The binder covers a helical face, a neighboring strand and a small hydrophobic patch on a KTSC domain-containing protein from Gracilibacillus. All structures and binding changes here are computed predictions, not measurements.

Target: MMKTTTFNRQLWELNSFDSISYDKEKKLLCIYFFNGITLEFHSISEEIIFQFILETNKEGFIEERLKTTFPFHEVTCPSSVHLNM

Starting antibody Fv: VH: QVQLPESGPRLVKPSETLSLTCSVSGESDSSEVPQYTWIRQHPGKGLEWIGNIFYTGYTDYSPSLKTRLTISIDTSKNQFYLRLNSATAADTAVYYCARQTFTFGDEPAELIYDMVWGQGTTVTVSS VL: DIVMTQSPLSLPVTPGEPASISCRSSQSSPPRQRRVMLDWYLQKPGQSPQLLIYLIFNRASGVPDRFSGSGSGTYFTLKISRVEAEDVGVYYCMQTKSNPLTFGQGTKVEIK

Predicted starting complex, target first:
């Protein structure tokens, strides 16, 4: 089951997203961007989530670590609905 | 209540290996993302991070200790271990294990962080 | 390594009065890493450290609201609005941005 959370935008200096969902058993991370795009990352183990949560440059972590290391794809969803997994 | 008793020899001779065990007990659930950590406190001094481990076996080590340090886990026993080779008097300290957890909260959906420390065990490295 | 510098190192207090402890992070190397995330811990006499404040300003579960954290960039403050006798001990800040994780030197708070 996906668990959703929201980051404080000012604390983390976020410009492009502020919410994510994670399913620990499926190792699935979703990042919900304000432009309506959702990125779904697979094979995301707990250490990666822990590192992401603590990362002060989260947008840089997405581009430089997540997109380069893990399988992912774009999903466009209605803004009121998250994909059920 | 998570509990993290540390155990191992209290006296270690110079050049020998300092070995400690942290036994983890208590509640766990699917909303938690935990990391296990070793920290030490030298006599009359502050706290020093040693390293951490995840249930996946992924480790991260203090650069100053890395060449002598192994942290490992036995998930079937809920135990994690500290092994520090070639001990010297500078390794004399109180050793703590700790559990750091991020929990995906309910509404509002901001993350909750917690850190639970063991009670600590004193290790003396002396002839 | 990010060096965390606490001030003061010793803080005698009178119960009922406010107290304030500061913590600064180094900027030297690497110079591009400005912002740290910071926790505060209290180690009461004879006890293990316990978490007070996480991510600069969030109180941990069970921590009284007389404790508050603030700060930005490289300068952070822990305040106790009205010190109580149970608040004595050594306070540590810890940065959580980069390995090795590093603590301040500690501030010993004691009753006058």
């Amino acid at each position: 089951m996906m668990k959703t959370t929201t980051f404080n935008r000012q604390l983390w200096e976020l410009n492009s997203f502020d919410s994510i969902s994670y399913d620990k058993e499926k190792k699935l991370l979703c990042i919900y961007f304000f432009n309506g795009i959702t990125l779904e990352f697979h094979s995301i183990s707990e250490e990666i989530i822990f590192q992401f949560i603590l990362e002060t440059n989260k947008e840089g972590f997405i581009e430089e670590r997540l997109k380069t290391t893990f399988p992912f794809h774009e999903v466009t969803c209605p803004s009121s609905v998250h994909l059920n997994m | 209540q998570v509990q993290l008793p540390e155990s191992g020899p209290r006296l270690v001779k110079p050049s020998e290996t300092l070995s400690l065990t942290c036994s983890v007990s208590g509640e766990s659930d699917s909303s938690e993302v935990p990391q296990y950590t070793w920290i030490r406190q030298h006599p009359g001094k502050g706290l020093e991070w040693i390293g951490n481990i995840f249930y996946t076996g992924y480790t991260d080590y203090s650069p100053s200790l890395k060449t002598r340090l192994t942290i490992s886990i036995d998930t079937s026993k809920n135990q994690f271990y500290l092994r520090l080779n070639s001990a010297t008097a500078a390794d004399t300290a109180v050793y703590y294990c700790a559990r750091q957890t991020f929990t995906f909260g309910d509404e509002p959906a901001e993350l909750i962080y917690d850190m639970v420390w063991g009670q600590g065990t004193t290790v003396t490295v002396s002839s | 390594d990010i060096v965390m510098t606490q001030s003061p190192l010793s803080l005698p207090v009178t119960p009922g009065e406010p107290a304030s402890i500061s913590c600064r992070s180094s900027q030297s190397s690497p110079p591009r890493q400005r912002r740290v995330m910071l926790d505060w811990y209290l180690q009461k006499p004879g006890q293990s450290p316990q978490l007070l404040i996480y991510l600069i300003f969030n109180r941990a579960s069970g921590v009284p609201d007389r404790f508050s954290g603030s700060g930005s960039g490289t300068y952070f403050t822990l305040k106790i609005s009205r010190v109580e006798a149970e608040d004595v001990g050594v306070y540590y800040c810890m940065q959580t941005k980069s390995n090795p994780l590093t603590f301040g030197q500690g501030t010993k708070v004691e009753i006058k």

H: and L: mark the binder's heavy and light chains, each numbered sequentially; target residues have no prefix. The heavy chain meets the E46–L54 helix and the strand around T5, while the light chain covers L11 and W12. Each trial modifies the template, the best design so far.

Trial 1 is H:A109K, in CDR-H3, where the alanine's backbone hydrogen-bonds to T5 and T6. Predicted binding is equivalent to the template's, and the swap is dropped. Lysine makes the same bonds, probably because they need no particular side chain.

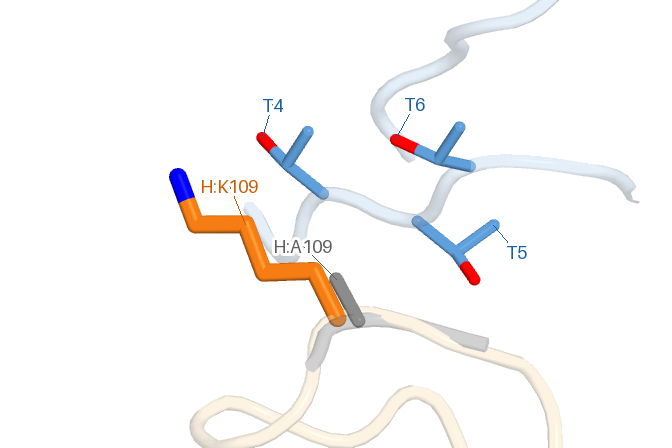
H:A109K beside T4, T5 and T6, with the old side chain gray, the new orange and the target blue. Throughout, dashed lines are the polar contacts of just the one model drawn; some don't hold up in repeat predictions, and the text doesn't count them.

Trial 2 is H:S30T+H:Y58N+L:R35Q+L:L55Y. H:S30 grazes K3 and K24, H:Y58 meets E47, L:R35 bonds to L11 and E13, and L:L55 covers W12. The set is predicted to weaken binding. E47 and W12 stay engaged, but glutamine loses the L11 hydrogen bond and E13 salt bridge, a plausible cost.

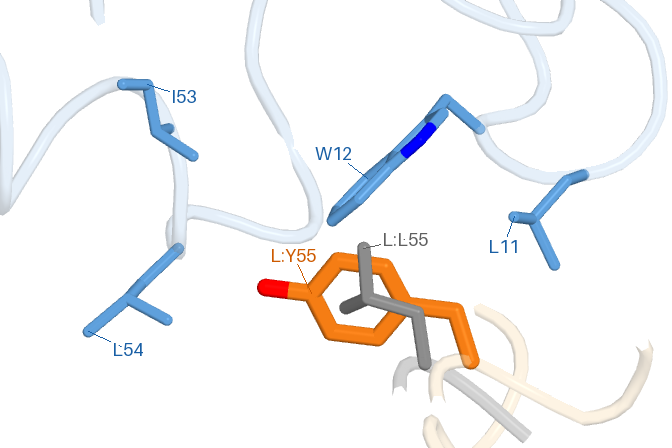
L:L55Y with L11, W12, I53 and L54.

Trial 3, H:S30D+H:A109K, replaces the CDR-H1 serine near K3 and K24 and the alanine bonded to T5 and T6. This variant outperforms the template in prediction and replaces it. Contacts change little. Since H:A109K alone is neutral, aspartate probably supplies the gain, perhaps by attracting the nearby target lysines.

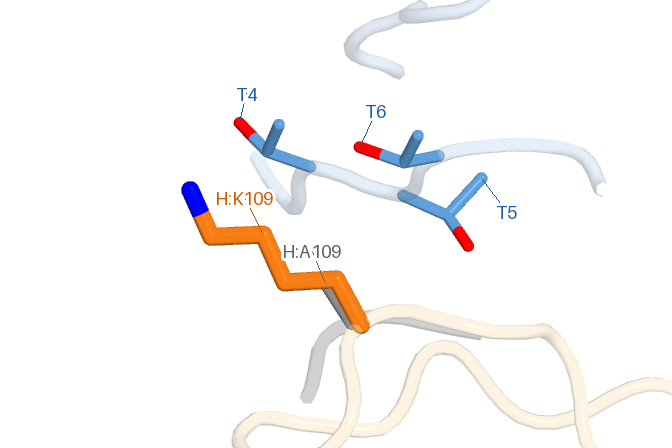
H:A109K alongside T4, T5 and T6.

Trial 4 is H:K109Y+L:R32W+L:R35H+L:I56M. H:K109 bonds to the strand and L:R35 to L11 and E13; L:I56 skims L11, and L:R32 has no stable partner. Binding is expected to be far looser. Tryptophan reaches N57 and E64, but bonds to T5, L11 and E13 vanish, and L:M37 leaves L11 and W12. The new contacts apparently cannot compensate.

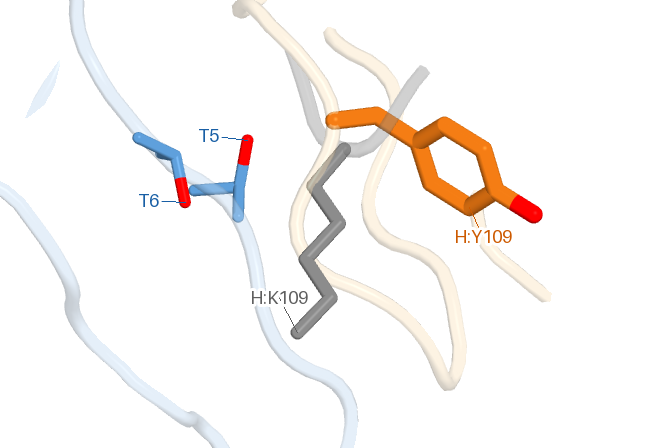
H:K109Y with T5 and T6.

Trial 5, H:P34H, replaces a CDR-H1 proline lightly touching E46 and F50. It produces tighter modelled binding and joins the template. The backbone now hydrogen-bonds to E46, so the benefit may come from the amide hydrogen that proline lacks.

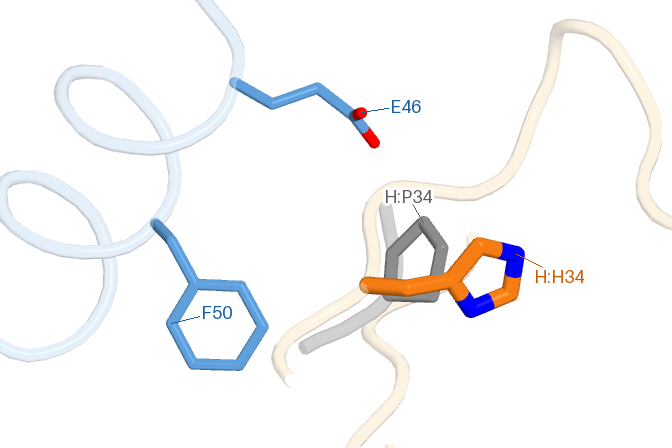
H:P34H with E46 and F50.

Trial 6, H:D30L, removes a negative charge lying near the likewise negative E25. The swap is predicted to weaken binding. Leucine rests against E25, and relieving that repulsion seems worth less than aspartate's attraction to a polar edge that also holds K3 and K24.

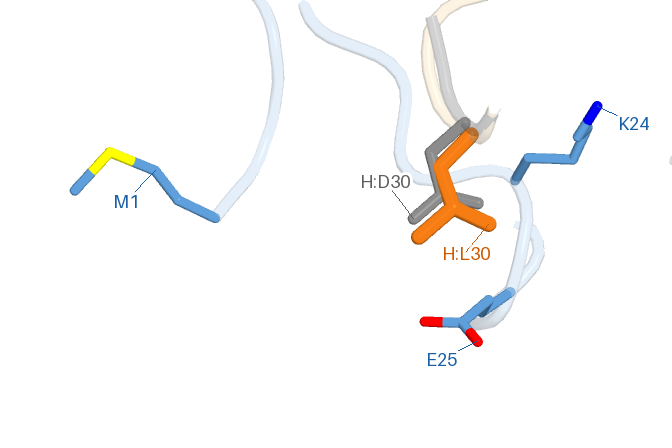
H:D30L with M1, K24 and E25.

Trial 7 is H:D29H+H:Q100Y+H:F102Y+L:L55Y. H:D29 bonds to K24, H:Q100 grazes F50, H:F102 covers F50, I53 and L54, and L:L55 meets W12. The variant falls far below the template in predicted binding. H:Y102 loses L54, and backbone bonds to T5 break. Added bulk around the helix may displace CDR-H3.

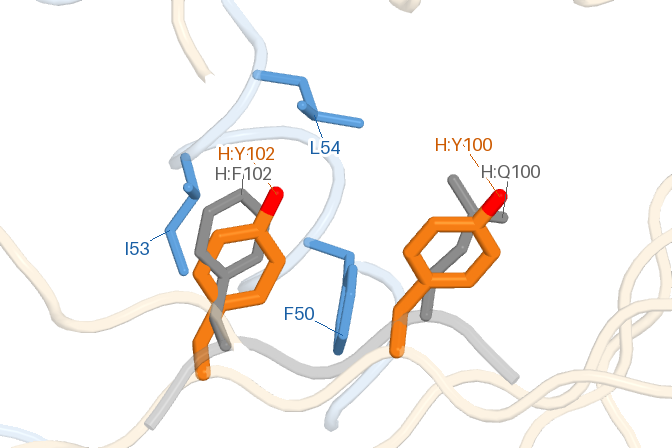
H:Q100Y+H:F102Y with F50, I53 and L54.

Trial 8, H:F102S, changes only the ring covering F50, I53 and L54. Computed binding is far looser. Serine retains just F50, and CDR-H1 loses contacts with K3 and K24. A small polar group presumably cannot bury this hydrophobic face.

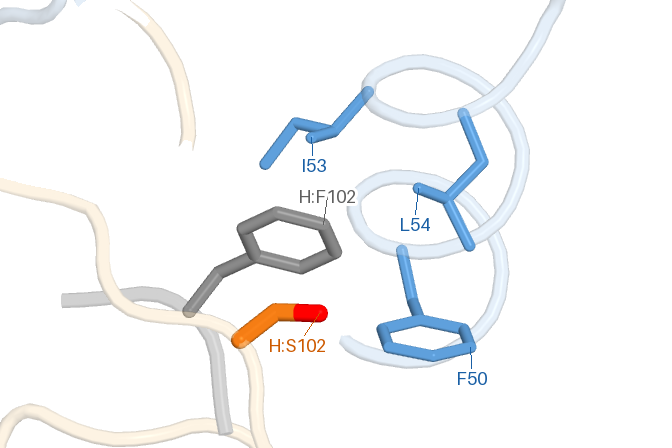
H:F102S with F50, I53 and L54.

Trial 9 is H:F54N+H:Y55T+H:F104I+L:R35L. H:F54 spans E46, E47 and F50, H:Y55 skims E46, H:F104 nestles between strands and helix, and L:R35 pairs with E13. Together they produce much looser predicted binding. Isoleucine keeps K3 and T5 but misses I20, Y22, I49 and I53, while the other positions largely disengage. Lost aromatic packing is a likely cause, though no swap is isolated.

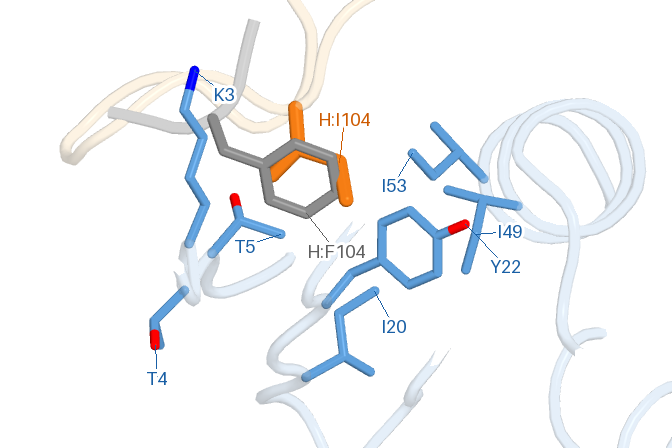
H:F104I with K3, T5, I20, Y22, I49 and I53.

Trial 10, H:G105V, enlarges a CDR-H3 glycine that brushes T4. It is predicted to leave binding about unchanged and is not kept. Valine also only brushes T4, suggesting that it finds little to bury.

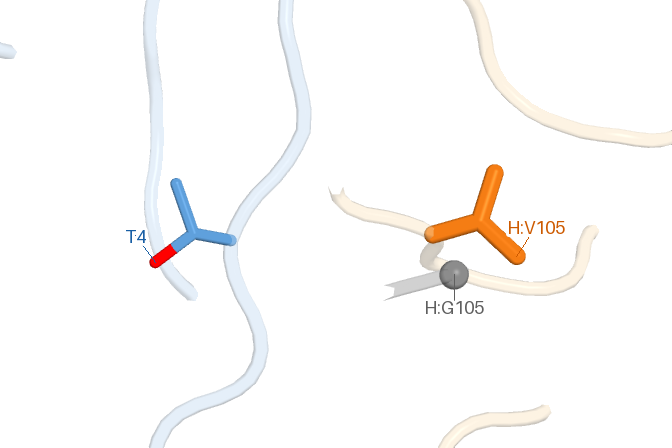
H:G105V beside T4.

Trial 11 is H:D106N+H:E110W+H:L111T+L:K97F. H:D106 forms a salt bridge with K3, H:E110 meets N8, H:L111 lies against T5, F7 and I53, and L:K97 grazes T56. The modelled variant greatly underperforms the template. The new rings reach F7 and T56, but the salt bridge disappears and H:T111 detaches, losses that probably outweigh those gains.

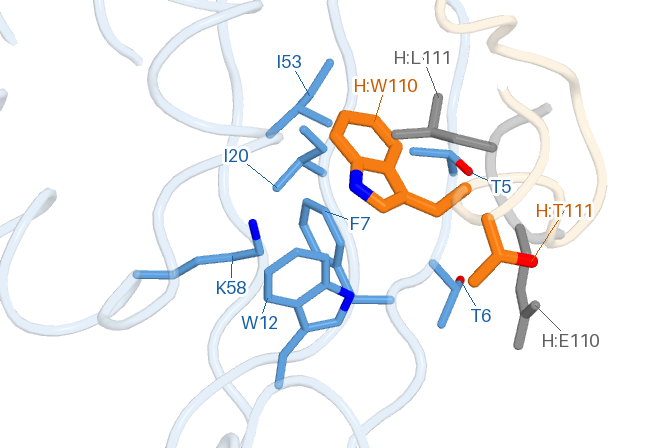
H:E110W+H:L111T with T5, T6, F7 and I53.

Trial 12 is H:F102I+L:M37I. The phenylalanine covers F50, I53 and L54, and the methionine L11, W12 and T56. Expected binding is looser than the template's. H:I102 keeps its partners, but L:I37 loses L11 and H:F104 loses I20. Branched isoleucines may fit these surfaces less well.

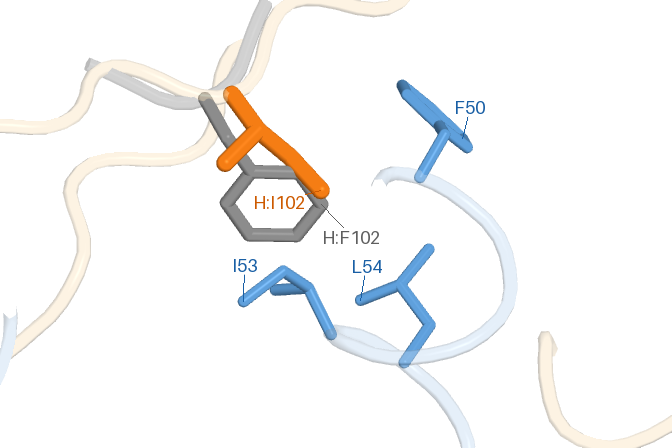
H:F102I with F50, I53 and L54.

Trial 13 is H:V33W+H:F54H+H:Y55H+L:T96F. H:V33 sits against Y22, E46 and I49, and H:F54 against E46, E47 and F50; H:Y55 skims E46, and L:T96 skims L54. The set produces far looser computed binding. Despite a new bond to E46, H:W33 loses I49, H:H54 loses F50, and backbone bonds to K24 break. Tryptophan may be too large for CDR-H1 to stay seated.

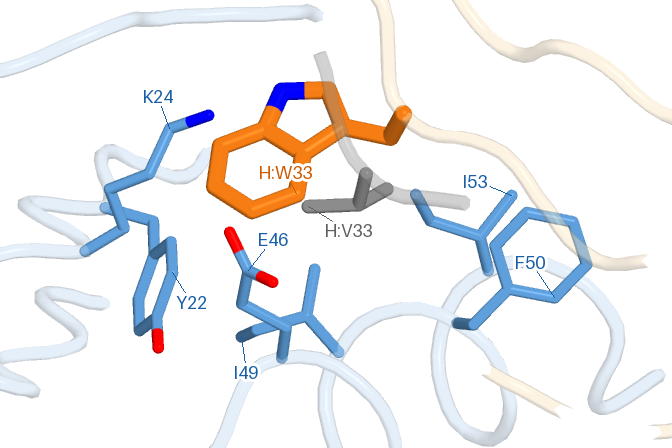
H:V33W with Y22, K24, E46 and I49.

Trial 14, H:Y58D+H:F102I, replaces the tyrosine on E47 and the ring over F50, I53 and L54. The pair is predicted to weaken binding. Aspartate likely repels E47. H:F104 again loses I20, so the isoleucine may also contribute by shifting its loop.

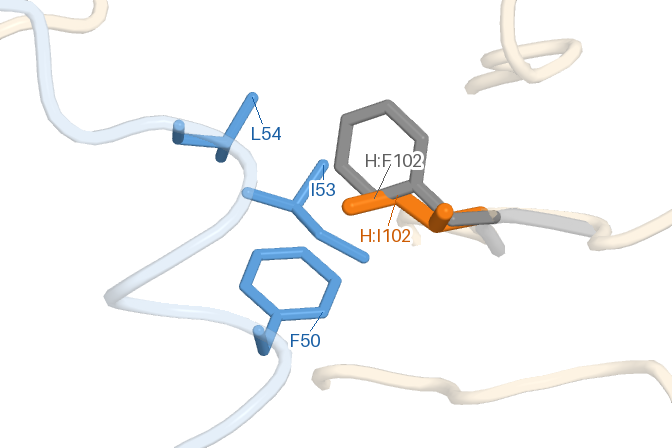
H:F102I against F50, I53 and L54.

Trial 15 is H:T56S+H:I112V. The CDR-H2 threonine hydrogen-bonds to E47, while the isoleucine has no lasting target contact. The variant roughly matches the template in prediction and is set aside. Serine preserves the bond, suggesting that the hydroxyl is what matters.

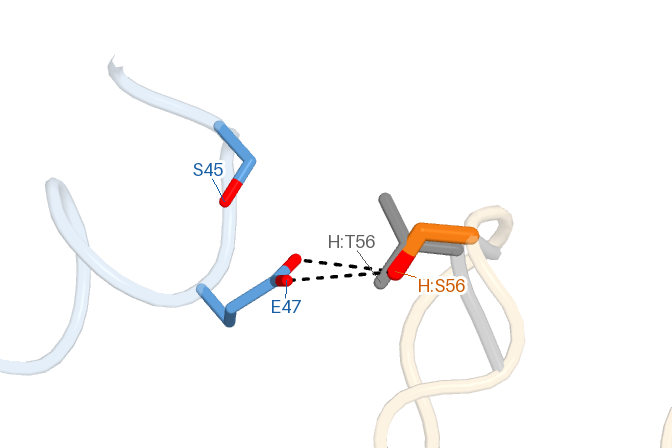
H:T56S with S45 and E47.

Trial 16 is H:D29Y+H:L111R. The aspartate's backbone bonds to K24, and the leucine fits against T5, F7 and I53. Modelled binding is looser. The K24 bond survives, but arginine disengages, as threonine does here, suggesting that this site needs a hydrophobic side chain.

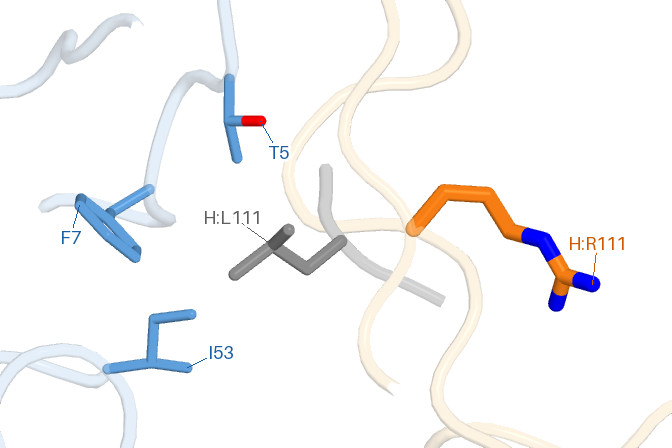
H:L111R with T5, F7 and I53.

Trial 17 is H:T56S+H:G105S+H:E110P+L:S98P. H:T56 bonds to E47, H:G105 brushes T4, H:E110 meets N8, and L:S98 has no stable partner. The set produces tighter predicted binding and becomes the template. H:S105 pairs backbone to backbone with T4, and H:K109 and H:L111 gain bonds to T6. Proline may stiffen CDR-H3 in a shape suited to the strand, although no single swap can be credited.

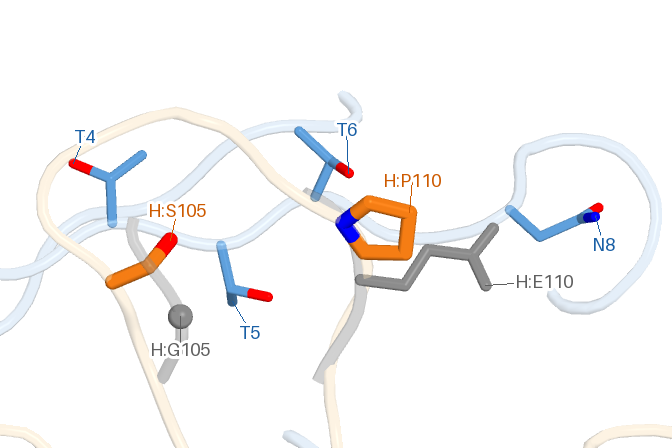
H:G105S+H:E110P with T4, T5, T6 and N8.

The best design overall carries H:S30D+H:P34H+H:T56S+H:G105S+H:A109K+H:E110P+L:S98P, from trials 3, 5 and 17. It is predicted to bind far better than the start.

Final sequence: VH: QVQLPESGPRLVKPSETLSLTCSVSGESDDSEVHQYTWIRQHPGKGLEWIGNIFYSGYTDYSPSLKTRLTISIDTSKNQFYLRLNSATAADTAVYYCARQTFTFSDEPKPLIYDMVWGQGTTVTVSS VL: DIVMTQSPLSLPVTPGEPASISCRSSQSSPPRQRRVMLDWYLQKPGQSPQLLIYLIFNRASGVPDRFSGSGSGTYFTLKISRVEAEDVGVYYCMQTKPNPLTFGQGTKVEIK

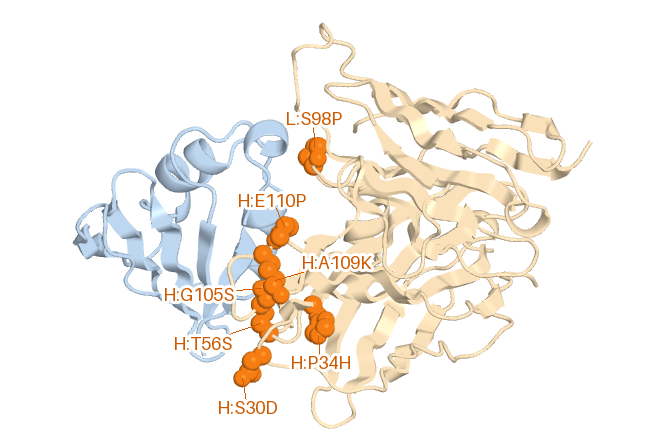
The final complex, target pale blue and binder pale orange, with side chains changed from the start as orange spheres.

The predictions favor a hydrophobic center. The clearest case is phenylalanine at H:102, over F50, I53 and L54. Combined swaps also support phenylalanines at H:54 and H:104, leucine at H:111, a compact valine at H:33 and methionine at L:37. Around that center, they favor backbone bonds from CDR-H3 to T4–T6 and from H:34 to E46, aspartate at H:30, a hydroxyl at H:56, and probably an acid facing K3 and a CDR-L1 arginine facing E13. They argue against small or polar replacements in the center, several bulky additions at once, and an acid beside E47.